# Fitting a helical minibinder to a Thiomonas cyclic nucleotide-binding protein

The site on this target, a cyclic nucleotide-binding domain-containing protein from Thiomonas, posed a problem of mixed chemistry. Nonpolar side chains from helices, strands and loops lay beside positively charged lysine and arginine, and a binder had to accommodate both. All structures and outcomes here were computed rather than measured, so every effect on binding is a prediction.

Target sequence: MPFASTLRDLQTRTILSALQPEQLERLLSHATEEHIAAEGVIFLQDKEADAFYIVREGKVQIQVPAINGPGVEVQALGEWDVIGWSWLIPPYRWAFEAKALTPVTLLRFDGKAILQECESDSALGYALMKIFAGLMSERLRAARLRMMESWAPPGWA

Starting binder, with 63 residues and two helices: SHGQHALLEAYQVTTPVLAYLTRRLREGFDGAPDEDLRFRDELQRAVDETAAFAEEWARRLAQ

Predicted complex (target, then binder):
């Protein structure tokens, strides 16, 4: 099977391990591989969120765009990290942006197709909602810590 | 700085989204296992912490 080793890796190395094997297989049927060069943009703040990604290789930075200069780093992510929670949740727009720090290989999941699956499979919908709520919660916690370490306003400590 | 304000704005956009998701998960858990109930409590705590952080950040930036 072209995705057999990928399925095993997803089930053992990612937060998608909380899905039943058959649910994960259905997600994989909507996935494609993408390659992004170093410094390439994966998604931009405020644009439509219609996918999520898993890093197969490389490093990704989650950041907030700045008017002048490079984006403000929120978090760095790497191999087997899931990227993007905005596709599942109204208003379906990216709150942050994502940039490749190195050449990256991503597994891109088609969010619209998966949301359509969830309309006829409420168990899948709730399982994904739980997984991505947890992801969002952890990413906001990590962002808070990074902001405090590097960008804290005067008087914080 | 522009970076600090940009961070605050992005962070503030996410709090109501997490709150929405937390509420949606609560609605779907008739007879939910104990593990799911604890997870919901953890999410609600995360919502509160996110909001509190954004408020304190904004207060410090106004100084």
């Amino acid at each position: 099977m072209p995705f057999a080793s990928t399925l095993r890796d997803l089930q053992t190395r990612t937060i998608l391990s909380a899905l039943q094997p058959e649910q994960l297989e259905r997600l994989l049927s909507h996935a494609t591989e993408e390659h992004i060069a170093a410094e390439g943009v994966i998604f931009l703040q405020d644009k439509e969120a219609d996918a999520f990604y898993i890093v197969r290789e490389g490093k990704v930075q989650i950041q907030v765009p700045a008017i002048n200069g490079p984006g403000v780093e929120v978090q760095a992510l790497g191999e087997w990290d899931v990227i993007g929670w905005s596709w599942l949740i109204p208003p379906y727009r990216w709150a942050f942006e994502a940039k490749a720090l190195t050449p990256v290989t991503l597994l891109r999941f088609d969010g619209k197709a998966i949301l359509q699956e969830c309309e006829s499979d409420s168990a899948l919908g709730y399982a994904l909602m739980k997984i991505f709520a947890g992801l969002m919660s952890e990413r906001l916690r990590a962002a808070r810590l990074r902001m405090m370490e590097s960008w804290a306003p005067p008087g914080w400590a | 700085s522009h970076g600090q304000h940009a961070l605050l704005e992005a962070y503030q956009v996410t709090t109501p989204v997490l709150a929405y998701l937390t509420r949606r998960l609560r609605e779907g858990f008739d007879g939910a296992p104990d593990e799911d109930l604890r997870f919901r409590d953890e999410l609600q705590r995360a919502v509160d912490e996110t909001a509190a952080f954004a408020e304190e950040w904004a207060r410090r930036l106004a100084q």

Each trial mutated the incumbent, the best binder up to that point, and was compared with it.

## Trial 1: Arg24Glu + Phe39Arg + Leu61Met

Given Arg24Glu + Phe39Arg + Leu61Met, the binder was predicted to bind far worse. The original residues had touched target Met129, Lys130 and Gly134, and Pro153, respectively, but the variant could not be placed reliably. An arginine beside target Lys130 may have been repelled, though no mutation was isolated. The starting binder remained the incumbent.

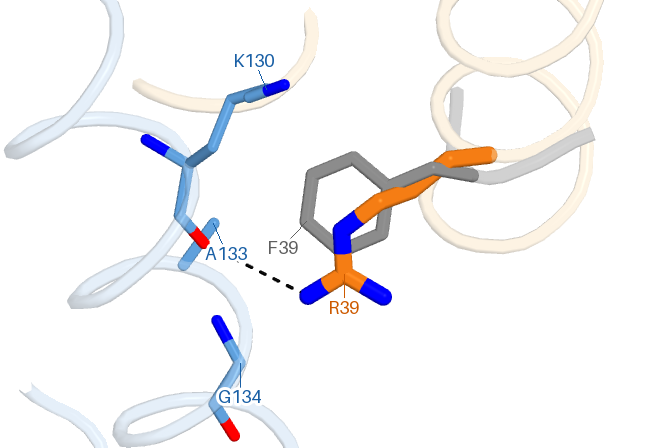
Phe39Arg near target Lys130, Ala133 and Gly134, with the old side chain gray, the new one orange and target residues blue. Throughout, dashed lines are the polar contacts of just the one model drawn; a bond that most other predictions lack is treated as absent in the text.

## Trial 2: Arg24Tyr

For the Arg24Tyr variant, predicted binding was far worse, and arginine stayed. Either side chain reached target Met129 from helix 1, but binder Tyr20 lost its contact with target Pro90. The ring may have disturbed its neighbor, although that hardly explained so large a drop.

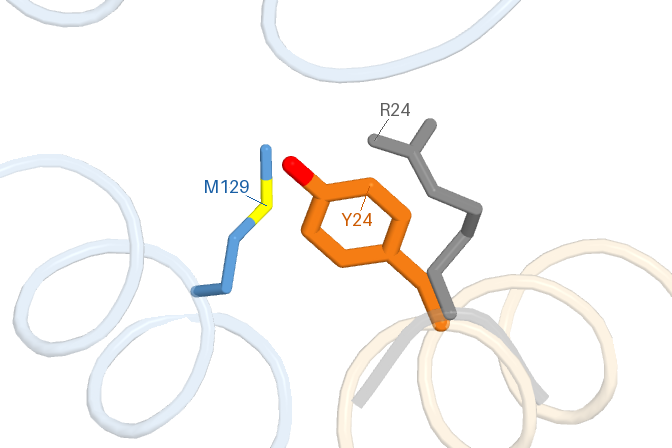
Arg24Tyr beside target Met129.

## Trial 3: Leu21Arg

There was reason to expect that Leu21Arg made binding far weaker. The helix 1 leucine had nestled among target Ile89, Met129 and Ala133, whereas arginine yielded no dependable pose. Burying a charge in this nonpolar patch was probably costly. Leucine was retained.

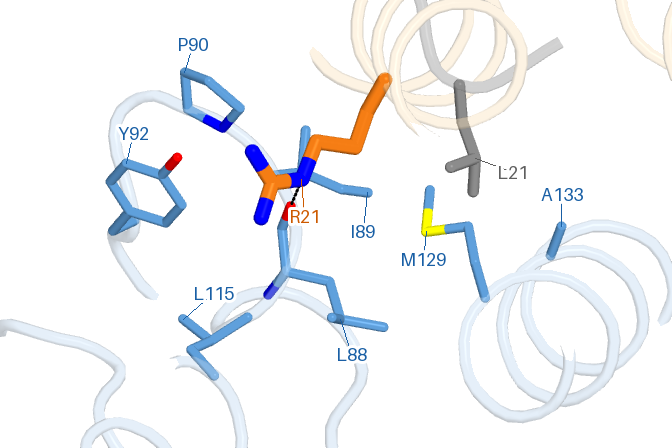
Leu21Arg among target residues including Ile89, Met129 and Ala133.

## Trial 4: Ala10Phe + Val17Gly

With Ala10Phe + Val17Gly, the binder was expected to bind far better, and it became the incumbent. On helix 1, Ala10 had touched target Val64 and Phe96, while Phe10 reached target Val74, Gln75, Trp85, Phe96, Arg139 and Ala143. Gly17 largely gave up valine's contacts with target Ile89 and Met136, and binder Gln4 lost its hydrogen bonds to the target backbone. The ring plausibly filled a pocket, but glycine may also have helped the helix settle.

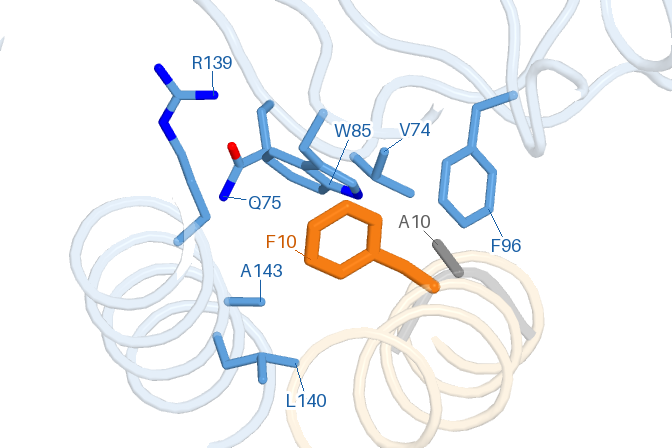
Ala10Phe near target Val74, Trp85, Phe96 and Arg139, with the old binder laid onto the new pose.

## Trial 5: Phe29Val + Arg60Met

For Phe29Val + Arg60Met, modeled binding was about the same, so neither was kept. In the binder's loop, Val29 retained target Tyr126 but lost Ser122 and Met129. On helix 2, Met60 retained target Trp151 but lost Trp156. The lost contacts appeared to matter little.

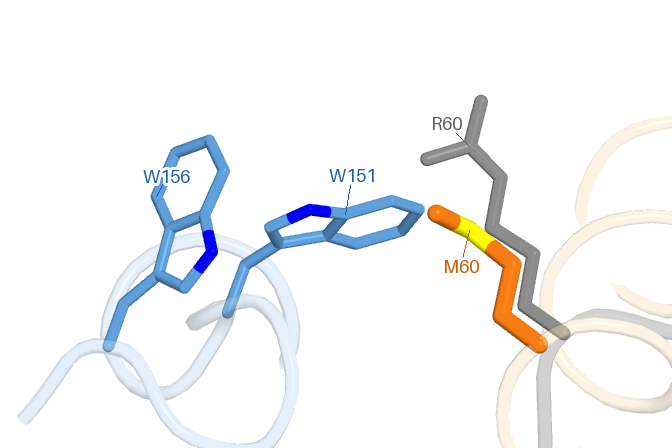
Arg60Met beside target Trp151 and Trp156.

## Trial 6: Leu8Ile + Leu21Ile + Arg60Phe

Leu8Ile + Leu21Ile + Arg60Phe was expected to weaken binding, and the incumbent stood. Binder position 8 still only grazed target Met147, Ile21 exchanged target Phe132 for Leu88, and Phe60 lost target Trp156. Binder Phe10 also lost target Gln75. Isoleucine's branching may have fitted poorly at position 21, but it was not tested alone.

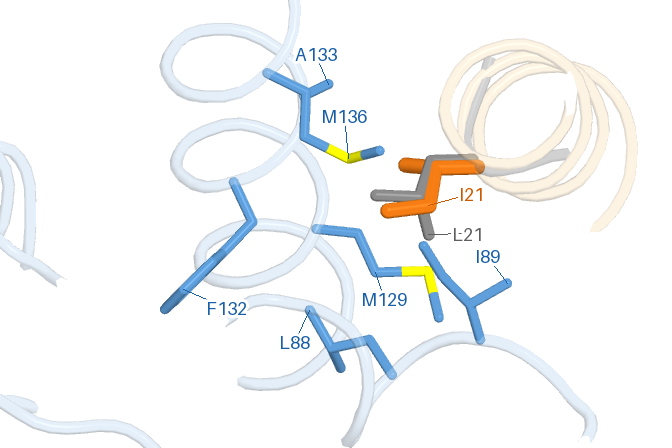
Leu21Ile near target Leu88, Ile89, Met129 and Phe132.

## Trial 7: Tyr11Ile

Given Tyr11Ile, the binder was predicted to bind better, and the mutation was carried forward. On helix 1, isoleucine kept contact with target Leu140, Ala143 and Arg144, while giving up target Met147 and a hydrogen bond to the Leu140 backbone. Binder Leu7 gained target Ala143, binder Glu9 reached target Val64, and binder Thr50 hydrogen-bonded to target Arg144. A smaller nonpolar side chain probably let its neighbors sit closer.

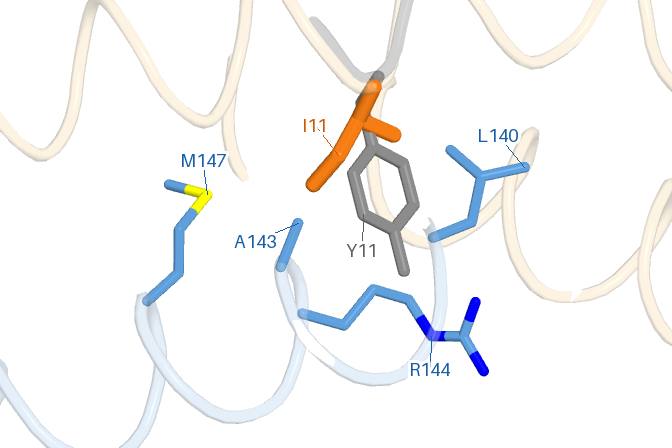
Tyr11Ile beside target Leu140, Ala143, Arg144 and Met147.

## Trial 8: Gln4Leu + Asp30Ser

For Gln4Leu + Asp30Ser, computed binding hardly differed, and the pair was set aside. Early in helix 1, Leu4 traded a hydrogen bond to target Ser150 for contact with target Trp151, perhaps an even exchange. Binder loop position 30 had no lasting target contact in either form.

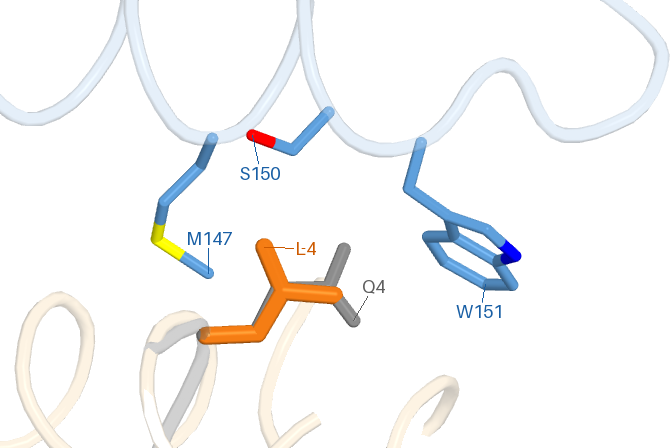
Gln4Leu beside target Met147, Ser150 and Trp151.

## Trial 9: Ile11Met + Trp57Leu

There was reason to expect that Ile11Met + Trp57Leu left binding about level, so the incumbent stayed. Binder Met11 still met target Leu140, Ala143 and Arg144, and Leu57 on helix 2 still met target Met147 and Trp151. Both positions seemed to accept another nonpolar shape.

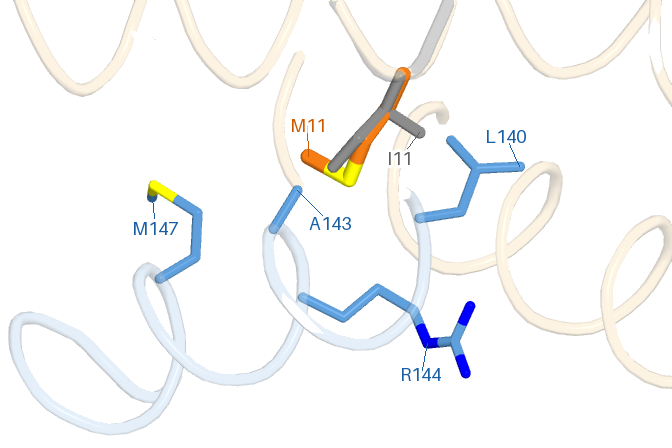
Ile11Met beside target Leu140, Ala143, Arg144 and Met147.

## Trial 10: Phe10Gln + Leu18Ile + Ala46His

With Phe10Gln + Leu18Ile + Ala46His, the binder was predicted to bind worse, and none was kept. Gln10 retained only target Val74 and Phe96, and Ile18 lost target Ala133. On helix 2, His46 added hydrogen bonds to target Ser137 and Arg144. Losing the phenyl ring may have outweighed those bonds, though the effects could not be separated.

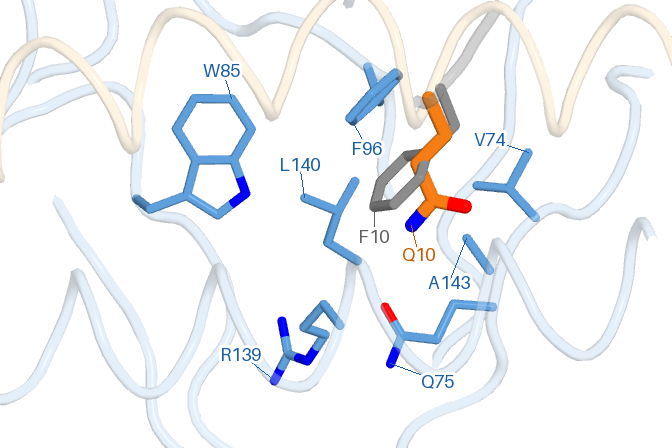
Phe10Gln near target Val74, Trp85, Phe96 and Arg139.

## Trial 11: Ala46Val

For the Ala46Val variant, predicted binding was essentially unchanged, and alanine stayed. Valine rested against target Ser137, which alanine had only brushed. Target Arg144 gained a salt bridge with binder Glu49 but lost its hydrogen bond to binder Thr50, changes that may have offset each other.

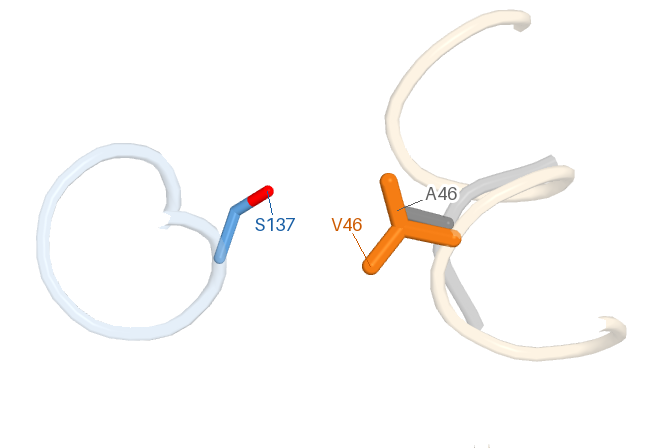
Ala46Val beside target Ser137.

## Trial 12: Arg24Val + Leu25Trp

Arg24Val + Leu25Trp was expected to make binding neither stronger nor weaker, and was not adopted. Late in helix 1, Val24 still touched target Met129, while Trp25 met target Tyr126, Met129 and Lys130 just as leucine had. The larger side chain found no new partner.

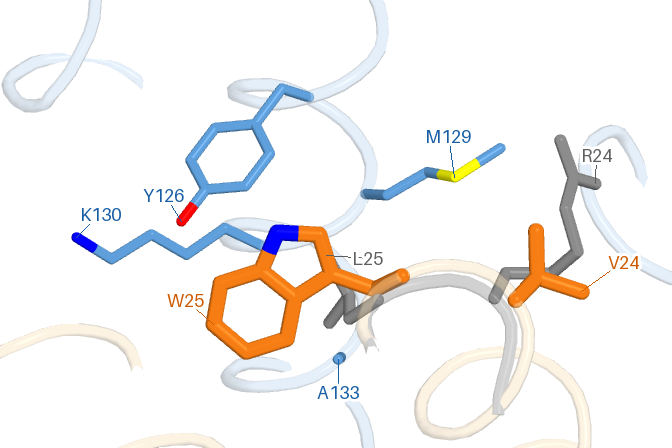
Arg24Val + Leu25Trp near target Tyr126, Met129, Lys130 and Ala133.

## Trial 13: Arg24Met

Given Arg24Met, the binder was predicted to bind about as well, leaving the incumbent in place. Methionine preserved the contact with target Met129, suggesting that this contact did not depend on arginine's charge.

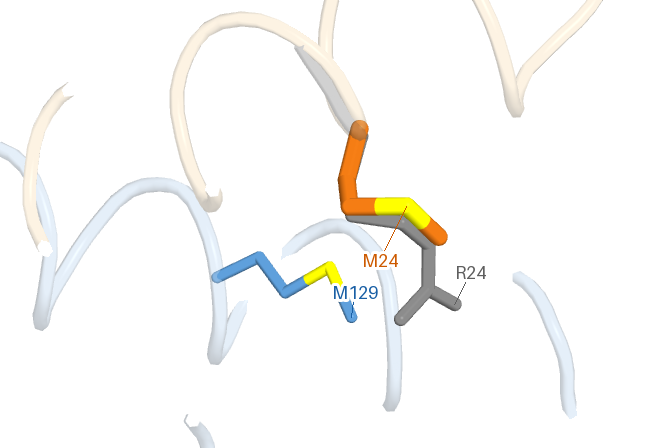
Arg24Met beside target Met129.

## Trial 14: Leu7Lys + Phe10Gln + Leu21Tyr

For Leu7Lys + Phe10Gln + Leu21Tyr, modeled binding was far worse, and the variant was dropped. Along helix 1, Lys7 lost target Val74 and Ala143 while staying beside the positively charged target Arg146. Gln10 again shed most of the ring's contacts, and Tyr21 exchanged target Phe132 for Leu88 and Met136. Each put a polar group into a largely nonpolar setting, so any could have contributed.

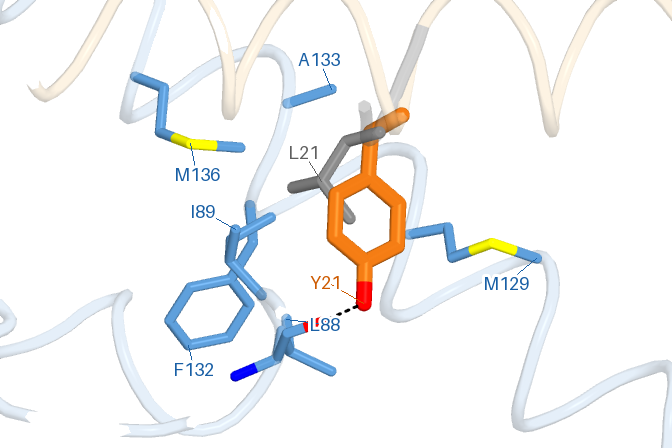
Leu21Tyr near target Leu88, Ile89, Met129, Phe132 and Met136.

## Trial 15: Thr15Met + Ala32Tyr

There was reason to expect that Thr15Met + Ala32Tyr made little difference to binding, and neither was kept. Met15 on helix 1 only skimmed target Leu140, as threonine had. Tyr32 in the binder's loop made fuller contact with target Tyr126, without evident benefit.

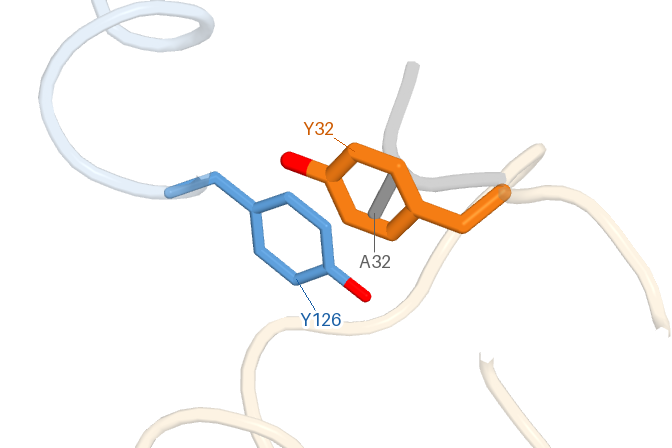
Ala32Tyr beside target Tyr126.

## Trial 16: His2Arg + Phe29Ser + Arg40Ile

With His2Arg + Phe29Ser + Arg40Ile, the binder was predicted to bind better and became the incumbent. His2 had scarcely reached target Val72, whereas Arg2 hydrogen-bonded to the backbone of target Pro70. Ser29 largely withdrew from target Ser122 and Tyr126, and position 40 on helix 2 remained marginal. Target Tyr126 switched its hydrogen bond from binder Asp36 to the backbone of binder Leu25. Either new bond may have helped, but no single mutation could be credited.

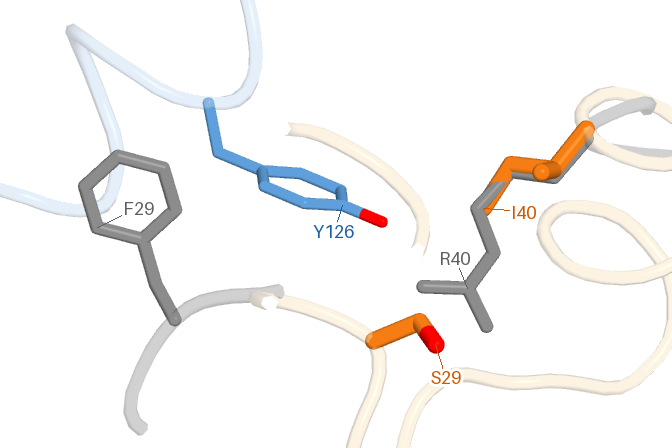
Phe29Ser + Arg40Ile near target Tyr126, with the old binder laid onto the new pose.

## Trial 17: Phe10Tyr + Thr50Arg

For Phe10Tyr + Thr50Arg, computed binding was about the same, so the incumbent held. Tyr10 kept target Val74, Phe96, Arg139 and Ala143 but lost Gln75 and Trp85. On helix 2, Arg50 kept target Leu140 and Arg144, bringing a like charge near the latter. The contacts did not explain why these apparent drawbacks cost so little.

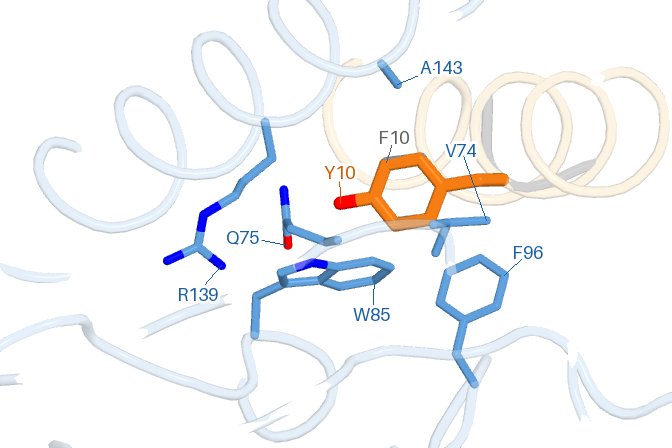
Phe10Tyr near target Val74, Gln75, Trp85 and Phe96.

## Trial 18: Tyr20His + Trp57Phe

Tyr20His + Trp57Phe was expected to leave binding much as it was, and was not carried forward. His20 on helix 1 still lay against target loop residues Ile89 and Pro90, and Phe57 against target Met147 and Trp151. Smaller rings apparently sufficed.

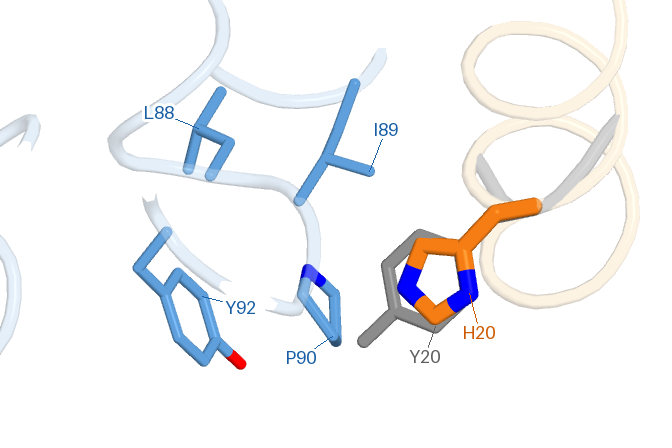
Tyr20His near target Leu88, Ile89, Pro90 and Tyr92.

## His2Arg + Ala10Phe + Tyr11Ile + Val17Gly + Phe29Ser + Arg40Ile

The best design overall came from trial 16 and also carried the mutations of trials 4 and 7. It was predicted to bind far better than the starting binder, with a confidently modeled interface.

Final sequence: SRGQHALLEFIQVTTPGLAYLTRRLREGSDGAPDEDLRFIDELQRAVDETAAFAEEWARRLAQ

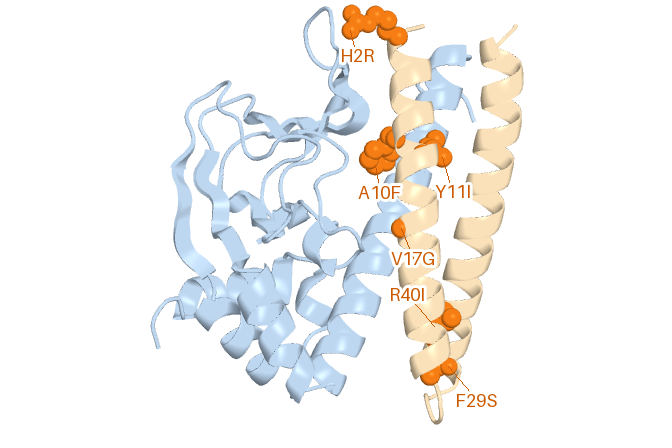
The final complex, with the target pale blue, the binder pale orange and side chains that differ from the start as orange spheres.

## What the target wanted from a binder

The predictions favored a largely nonpolar face on helix 1, built around binder positions 7, 10, 11, 18 and 21. Position 10 did best with an aromatic ring among target Val74, Phe96, Arg139 and Ala143, although it was never mutated alone. Position 11 favored isoleucine over tyrosine against target Leu140, and methionine seemed acceptable. Position 21 did best as leucine, between target Ile89 and Met129. Leucines also remained at positions 7 and 18, where the evidence came only from combined mutations.

Helix 2 supported this face, with binder Asp36 and Phe39 at target Lys130, and binder Phe53 and Trp57 at target Met147. Binder position 57 appeared to tolerate leucine or phenylalanine, and position 24 methionine or valine. Extra bulk at binder positions 15, 25, 32 and 46 brought no predicted gain.

The predictions argued most directly against arginine at binder position 21 and, at least in the starting binder, tyrosine at 24. Less directly, they disfavored glutamine at 10, isoleucine or tyrosine at 21, and positive charges at 7 and 39, which faced target Arg146 and Lys130.